Side-chain replacements in an antibody Fv directed at a Sphingomonas head-tail adaptor

The site on this Sphingomonas head-tail adaptor poses a problem of mixed chemistry. Its strands present methionine, valine, leucine and cysteine alongside polar backbone groups and several arginines. A binder must cover the nonpolar surface while leaving nearby charges and hydrogen-bonding groups with either a partner or access to water.

Target sequence, possibly a single domain of the protein: MSEFAGSLTQRIELWERSQDRLATGASSETLSMVLSCLAAIVAEGAGAANEAMSVSAMPRFKVTVRRQSEFAIDQQVRWRGRRLVVRQIVDDPMLPDRLVLRCEEQR

Starting Fv: VH: EVQLVESGGGLVQPGGSLRLSCAASEFIYRFSFMSWVRQAPGKGLEWVSVIDLLGNTVYADSVKGRFTISRDSSKNTLYLQMNSLRAEDTAVYYCARLDFVLDKTYWGQGTLVTVSS VL: DIQMTQPPSPLFASVGDRVTITCRASQSIRKDLAWYQQKPGKAPKLLIYKATSLASGVPSRFSGSGSETEFTLTISSLQPDDFATYYCQQDLSYPYTFGQGTKVEIK

Backbone model:
């Protein structure tokens, strides 16, 4: 617990899409901030064996956060002006106080 | 506008304890952090601690293990529990709210803590 | 930890002067830098955020510039109300840190 708590020194913003129906019946889409919180961030880099060998590999990050129900796949994590898309959420039953968001940088 | 009012400062002997409070006029928004910053007499600003919406905390090395930041969201109140106080902890303690939607920082007027025998 | 360095105090100036205050970071902080003004017995007041953005209600004679490791606060024409101490603060990652302050005093 204390090692986990002490590692959360990076501020992130969590953003998600919202869709509205216009008076015309058409949909419009916006990104809105869900929350801001502390996180731990570790680059997983293109140096990983299989991912490093991929021609199209995008930068990847492991984003560790305190457990919250509001984290979801396809949300955007903003960190230091970078936009990271949540590709996987790792919910380890041995570590119930946290979630690991495996993110890929968007672009 | 957000108003922050600190209280609980005073004179305390070395090794003693004190708890500071910061009453906020508005809810702690989910897009804000609450923080303590201190200033020793005649000296510069020193960041002390922060707490986020989820209860995660960070401390300056100079206070780690001795100070505890906490909040009571039902009372819109931020706390700083200060234990094992030292002369170098003598300062005005400011409560601050960092609002990341508005890109603003709100400050209280400060409360003086004097650690002296 | 990221150290913030400001030049020695005080800086002497006269009303009407152009005043420049510098701040250096020990490592890149991109544009995550704030400038604060403080007068004796008062709480700090935010002047500039994100290195260059003027905070609400701050006179336009104040401006900020710089990025990465070198930053400048400029007062284009010093007014009597501007005799104060000015602090830079990095807000890239915790622990956030302040410069030591630069006091602007009457010549």

Binder residues carry the prefix H: (heavy chain) or L: (light chain), target residues carry none, and numbering is sequential along each chain. All structures and outcomes here are computed, and none has been tested by experiment. Each mutant is made from the best design so far and compared with it.

1. H:R30K, in CDR-H1, is predicted to leave affinity about the same. Arginine forms a salt bridge with Glu70 and hydrogen-bonds to the Val34 backbone. Lysine gives up both interactions, but rests against Val34 and keeps the main-chain hydrogen bond with Ser36, so the guanidinium group appears dispensable. The starting design stands.

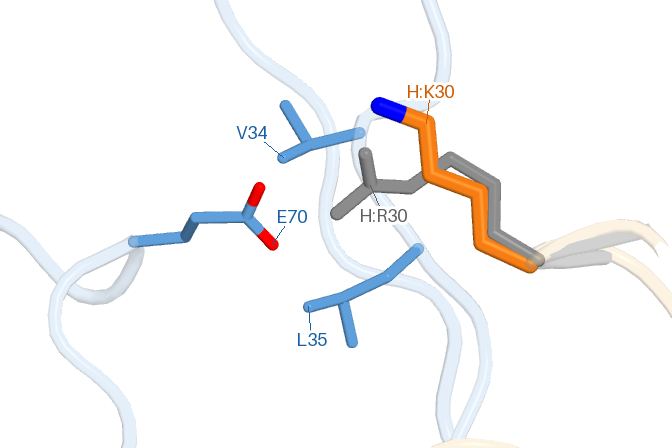
H:R30K near Val34, Leu35 and Glu70, with the old side chain in gray, the new one in orange and target residues in blue. Dashes in these pictures mark polar contacts in a single prediction; the description keeps to bonds found in a majority of the models.

2. With L:L92Q, in CDR-L3, no appreciable change in binding is expected. Glutamine lies against Arg80 just as leucine does, which suggests that this contact does not require a purely nonpolar side chain. Leucine is retained.

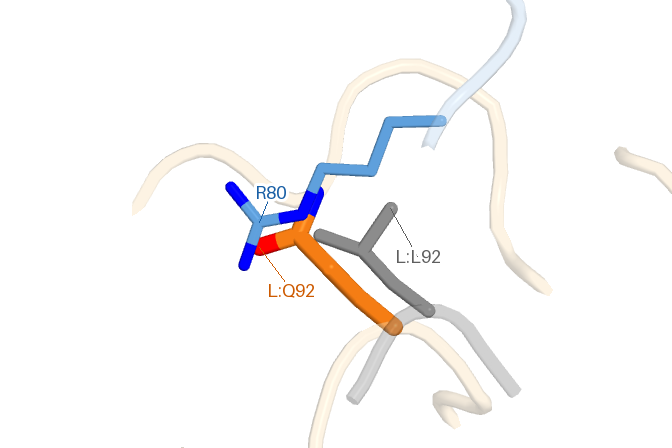
L:L92Q beside Arg80.

3. The charge reversal L:R30E, in CDR-L1, is expected to enhance affinity. The original arginine hydrogen-bonds to the backbone of Arg80, but also brings one positive charge against another. Glutamate loses the hydrogen bond and keeps the packing. No salt bridge appears at this stage, so a more favorable charge environment is the likely explanation. This mutant becomes the best design so far.

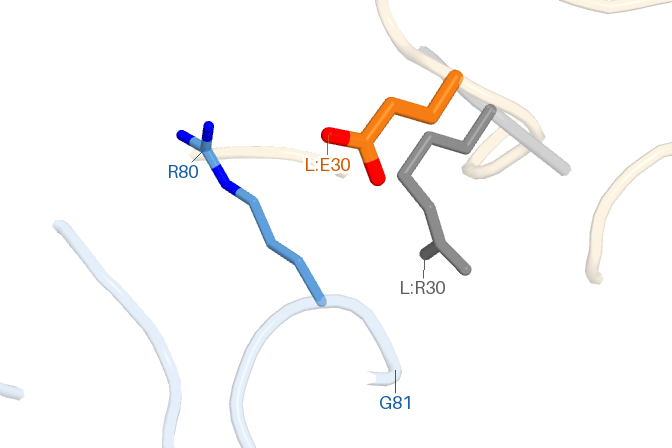
L:R30E with Arg80 and Gly81.

4. The mutant combining H:F33E and H:N56L is predicted to bind far worse. H:Phe33 ordinarily covers Arg11, Ser36, Cys37 and Leu38, while H:Asn56 lies against Leu8, Leu38 and Arg66 and hydrogen-bonds to the last. The mutant cannot be placed reliably on the target, so its contacts are unknown. Burying a carboxylate in place of a ring could be costly, though either replacement may contribute. Both are discarded.

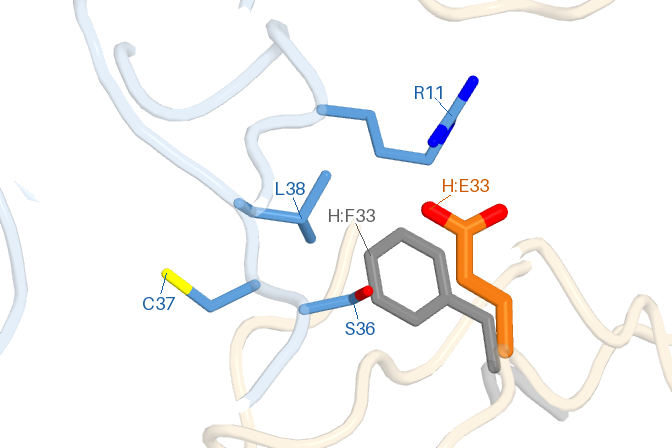
H:F33E laid onto the earlier design's pose, with Arg11, Ser36, Cys37 and Leu38.

5. H:F33Y is expected to reduce affinity greatly. Tyrosine keeps the same neighbors and adds hydrogen bonds to Ser36 and the Cys37 backbone, and H:Arg30 gains contact with Leu35. However, H:Asp52 loses its packing on Cys37, and H:Phe100 its packing on Ser36. The hydroxyl seems to crowd a closely fitted region, at a cost its hydrogen bonds do not repay. Phenylalanine stays.

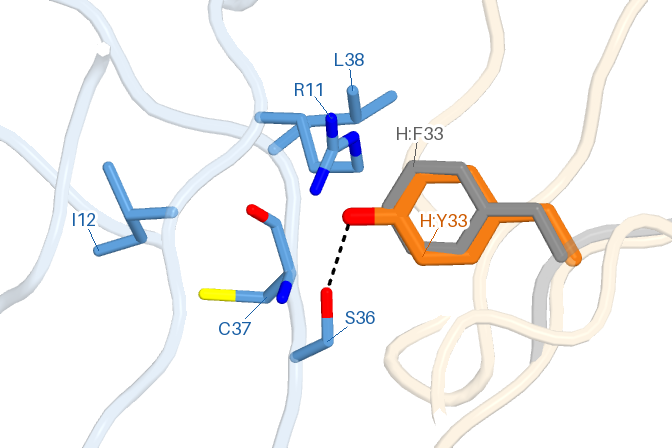
H:F33Y among Arg11, Ile12, Ser36, Cys37 and Leu38.

6. Introducing H:G55Y and H:T57Y into CDR-H2 gives a mutant predicted to bind worse. H:Tyr55 only grazes Arg66, as glycine does, while H:Tyr57 turns threonine's marginal contact with Ala5 into packing. The contacts do not explain the decline, although the loop may depend on backbone angles that glycine adopts most easily. Neither replacement is kept.

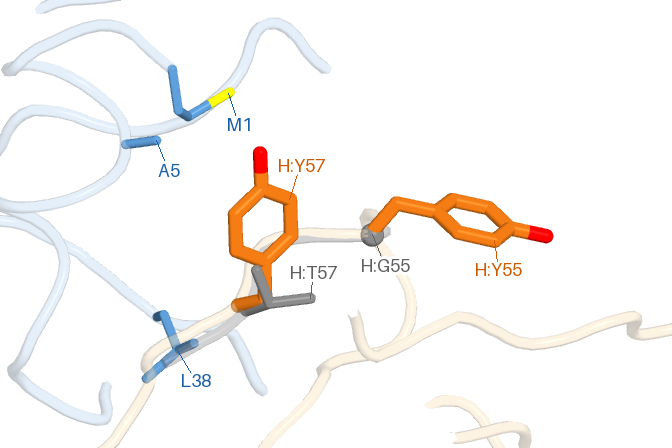
H:G55Y and H:T57Y, drawn with Met1, Ala5 and Leu38.

7. Together, the CDR-H3 replacements H:V101L and H:T105V leave predicted affinity essentially unchanged. Leucine meets Met33 as valine does, and H:105 has no persistent target contact with either side chain. Packing of H:Phe100 on Ser36 and of L:Glu30 on Arg80 lapses without evident penalty. The pair is not carried forward.

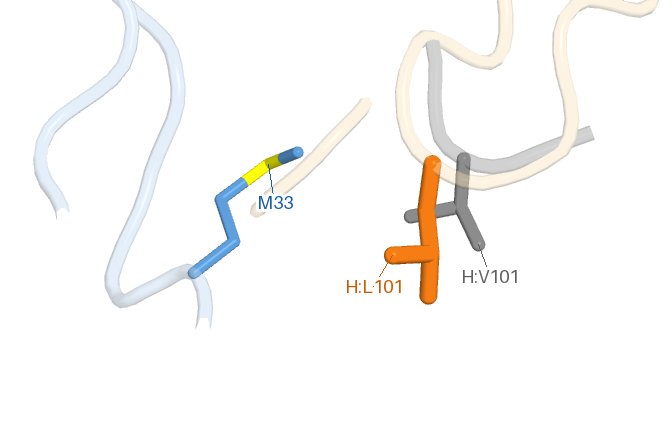
H:V101L next to Met33.

8. For L:L92G with L:Y96F, much worse binding is predicted. Glycine removes the side chain that lies against Arg80 and only brushes Gln10 and Arg11, while L:96 remains at the fringe of Arg11. A new salt bridge from L:Asp32 and a backbone hydrogen bond from L:Asp91, both to Arg11, do not compensate. Lost packing or a looser CDR-L3 could be responsible, as could the missing tyrosine hydroxyl. Both replacements are dropped.

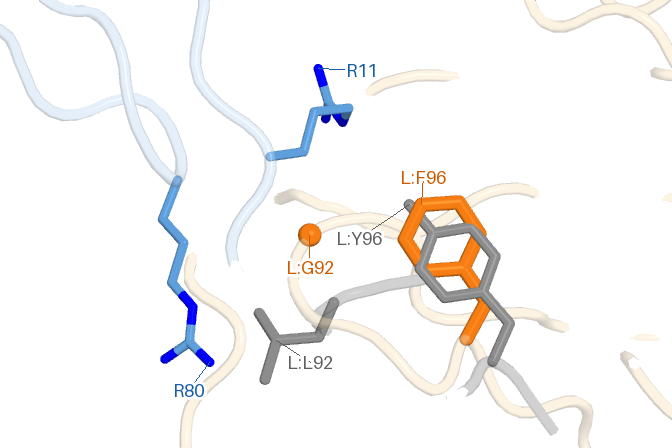
L:L92G and L:Y96F with Arg11 and Arg80.

9. H:F31I paired with H:N56E is expected to reduce affinity. Isoleucine preserves the contacts with Met33, Val34 and Leu35, and glutamate exchanges asparagine's hydrogen bond and packing with Arg66 for a salt bridge. Elsewhere, H:Phe100 reaches Met33 and L:Glu30 slips off Arg80. Desolvating a charge beside Leu8 and Leu38 may cost more than the ion pair returns, but the two effects cannot be separated. The best design so far is unchanged.

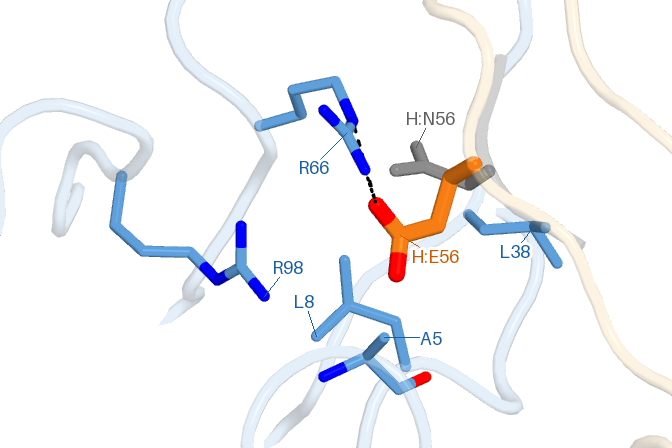
H:N56E with Ala5, Leu8, Leu38, Arg66 and Arg98.

10. H:D52W is predicted to bind far worse. The compact aspartate in CDR-H2 sits against Cys37 and Leu38 and hydrogen-bonds to the Leu38 backbone. With tryptophan, no dependable binding arrangement emerges. An indole cannot accept a hydrogen bond as a carboxylate does, and is probably too large for the space. Aspartate remains.

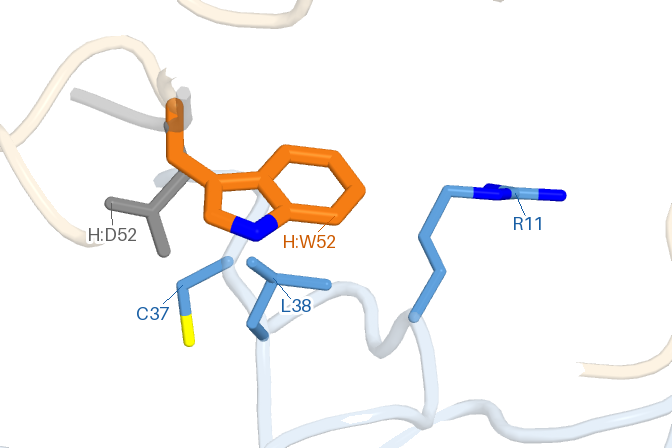
H:D52W superimposed on the earlier design's pose, with Arg11, Cys37 and Leu38.

11. Combining H:L53I with H:V101L is expected to enhance affinity. H:Leu53 has no persistent target contact in the best design so far, and isoleucine only skims Ser36. H:Leu101 takes over valine's contact with Met33. Since H:V101L was part of a neutral pair in mutant 7, the branched isoleucine may help by shaping CDR-H2, but neither replacement is tested alone and the contacts reveal little. Both are carried forward.

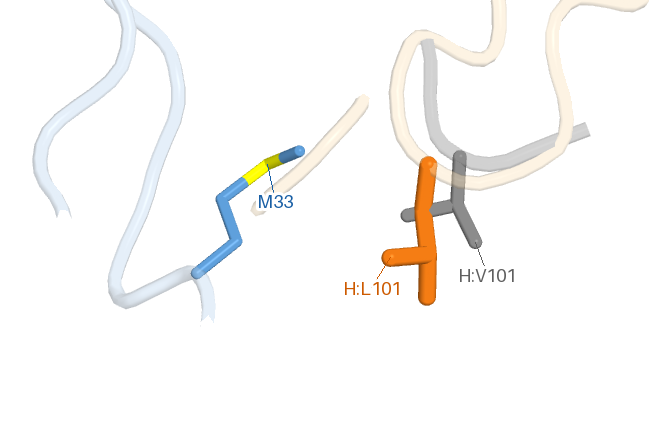
H:V101L alongside Met33.

12. The mutant carrying H:F31H and L:D32L is predicted to bind better. Histidine retains Met33 but gives up phenylalanine's contacts with Val34 and Leu35. Leucine packs against Arg80, which aspartate scarcely reaches, and L:Ser93 gains hydrogen bonds to Gln10 and Arg80. A closer light-chain fit around Arg80 is a plausible cause, although histidine's share is unknown. This becomes the best design so far.

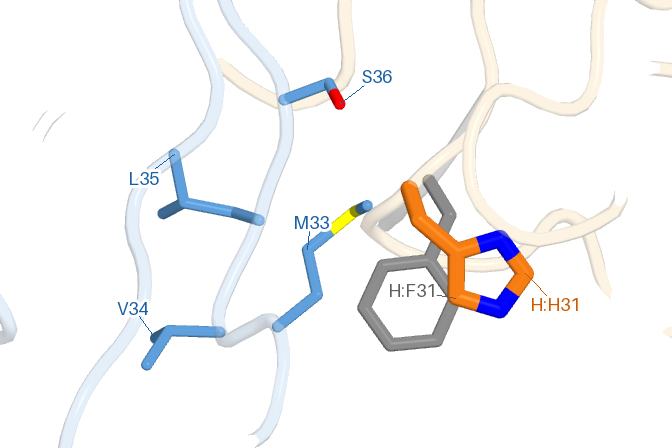
H:F31H with Met33, Val34, Leu35 and Ser36.

13. A reduction in affinity is expected from H:F33W with H:G55N. Tryptophan covers the same residues as phenylalanine and adds a hydrogen bond to the Ser36 backbone, while H:Asn55 loses glycine's faint contact with Arg66. H:Val58 now meets Leu38, but the L:Ser93 hydrogen bonds disappear. The larger ring may shift the Fv, or the loop may miss its glycine. Neither replacement is adopted.

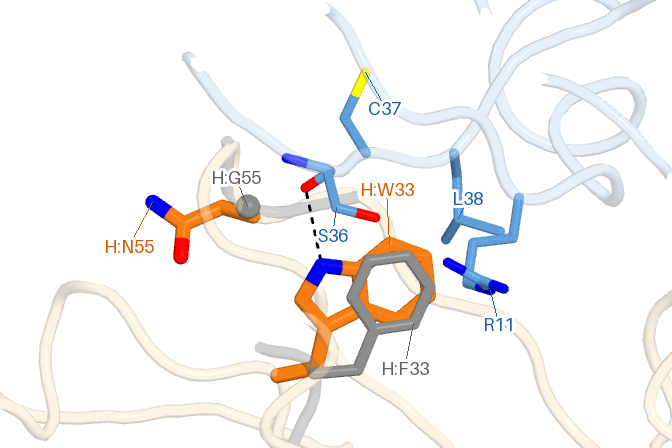
H:F33W and H:G55N, shown with Arg11, Ser36, Cys37 and Leu38.

14. H:L54Y together with H:N56L is predicted to bind worse. Tyrosine keeps leucine's contacts with Cys37 and Gln68 and its backbone hydrogen bond to Arg66, but trades packing on Arg66 for Glu70 and Phe71, hydrogen-bonding to Glu70. H:Leu56 rests against Leu8, Leu38 and Arg66 but cannot reproduce asparagine's hydrogen bond. The L:Ser93 bonds are also lost, and these polar losses may outweigh the wider coverage. The pair is set aside.

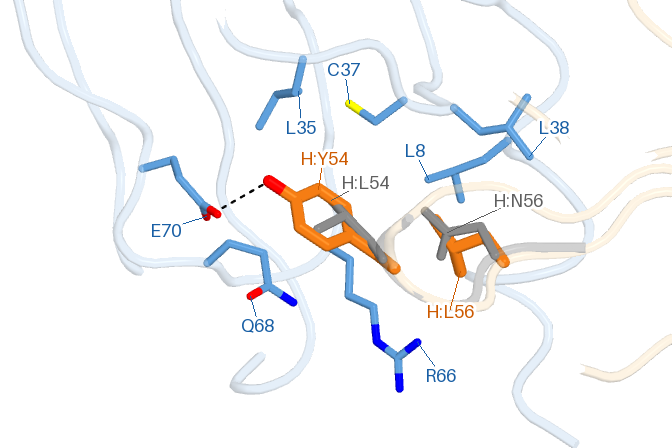
H:L54Y and H:N56L amid Leu8, Leu35, Cys37, Leu38, Arg66, Gln68 and Glu70.

15. H:D52N with L:L92I is expected to reduce affinity severely. The original residues engage Cys37 and Leu38, and Arg80, respectively, but the mutant's placement is too uncertain to assign new contacts. Asparagine is about the size of aspartate, so the charge at H:52 may matter, although isoleucine could instead disturb CDR-L3. Neither is retained.

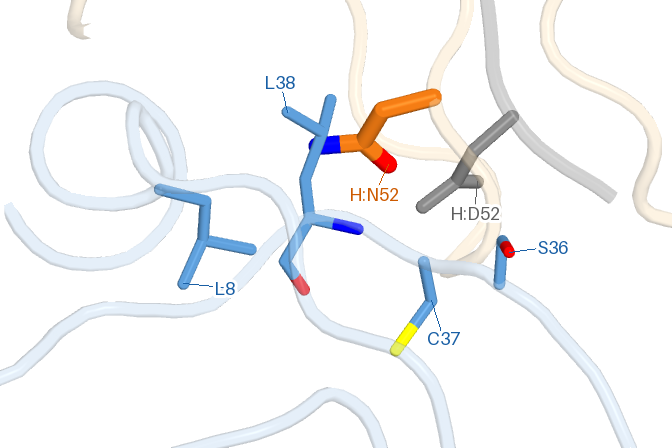
H:D52N laid onto the earlier design's pose, with Leu8, Ser36, Cys37 and Leu38.

The best design overall is mutant 12, which carries H:F31H, H:L53I, H:V101L, L:R30E and L:D32L. It is predicted to bind far better than the starting Fv, and its interface is modelled with confidence.

Final Fv: VH: EVQLVESGGGLVQPGGSLRLSCAASEFIYRHSFMSWVRQAPGKGLEWVSVIDILGNTVYADSVKGRFTISRDSSKNTLYLQMNSLRAEDTAVYYCARLDFLLDKTYWGQGTLVTVSS VL: DIQMTQPPSPLFASVGDRVTITCRASQSIEKLLAWYQQKPGKAPKLLIYKATSLASGVPSRFSGSGSETEFTLTISSLQPDDFATYYCQQDLSYPYTFGQGTKVEIK

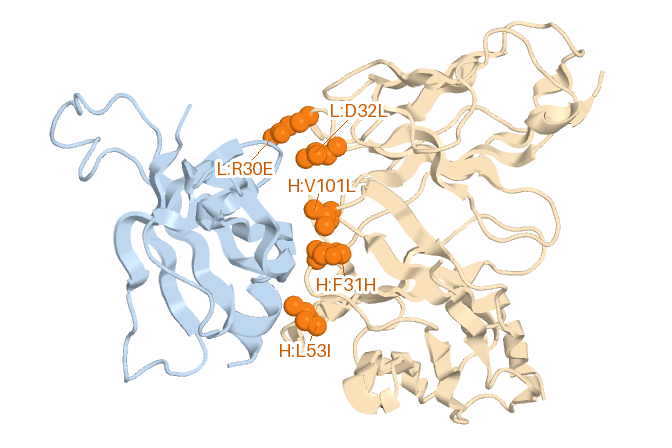
The final complex, with the target in pale blue, the binder in pale orange and side chains that differ from the start as orange spheres.

The predictions favor a closely fitted heavy-chain center over Ser36, Cys37 and Leu38, with phenylalanine at H:33 and a small carboxylate at H:52. Around it, they favor keeping leucine at H:54, glycine at H:55 and a neutral hydrogen-bonding asparagine at H:56 near Arg66, although these positions were only varied in pairs. H:Phe100 covers Arg11 and Ser36, and main-chain hydrogen bonds from H:30 to Ser36 and from L:Tyr94 to Thr9 hold the strands. The Met33 edge appears more permissive, accepting histidine at H:31 and valine or leucine at H:101.

On the light chain, the predictions favor surrounding Arg80 with an acid at L:30, which forms a salt bridge in the final design, leucine at L:32, leucine or glutamine at L:92, and the hydroxyl of L:Ser93. They argue against a positive charge facing Arg80, against extra bulk or polarity at H:33, and against replacing H:Asp52. An added hydrogen bond or salt bridge is a poor guide by itself, since several mutants gain one and are still predicted to bind worse.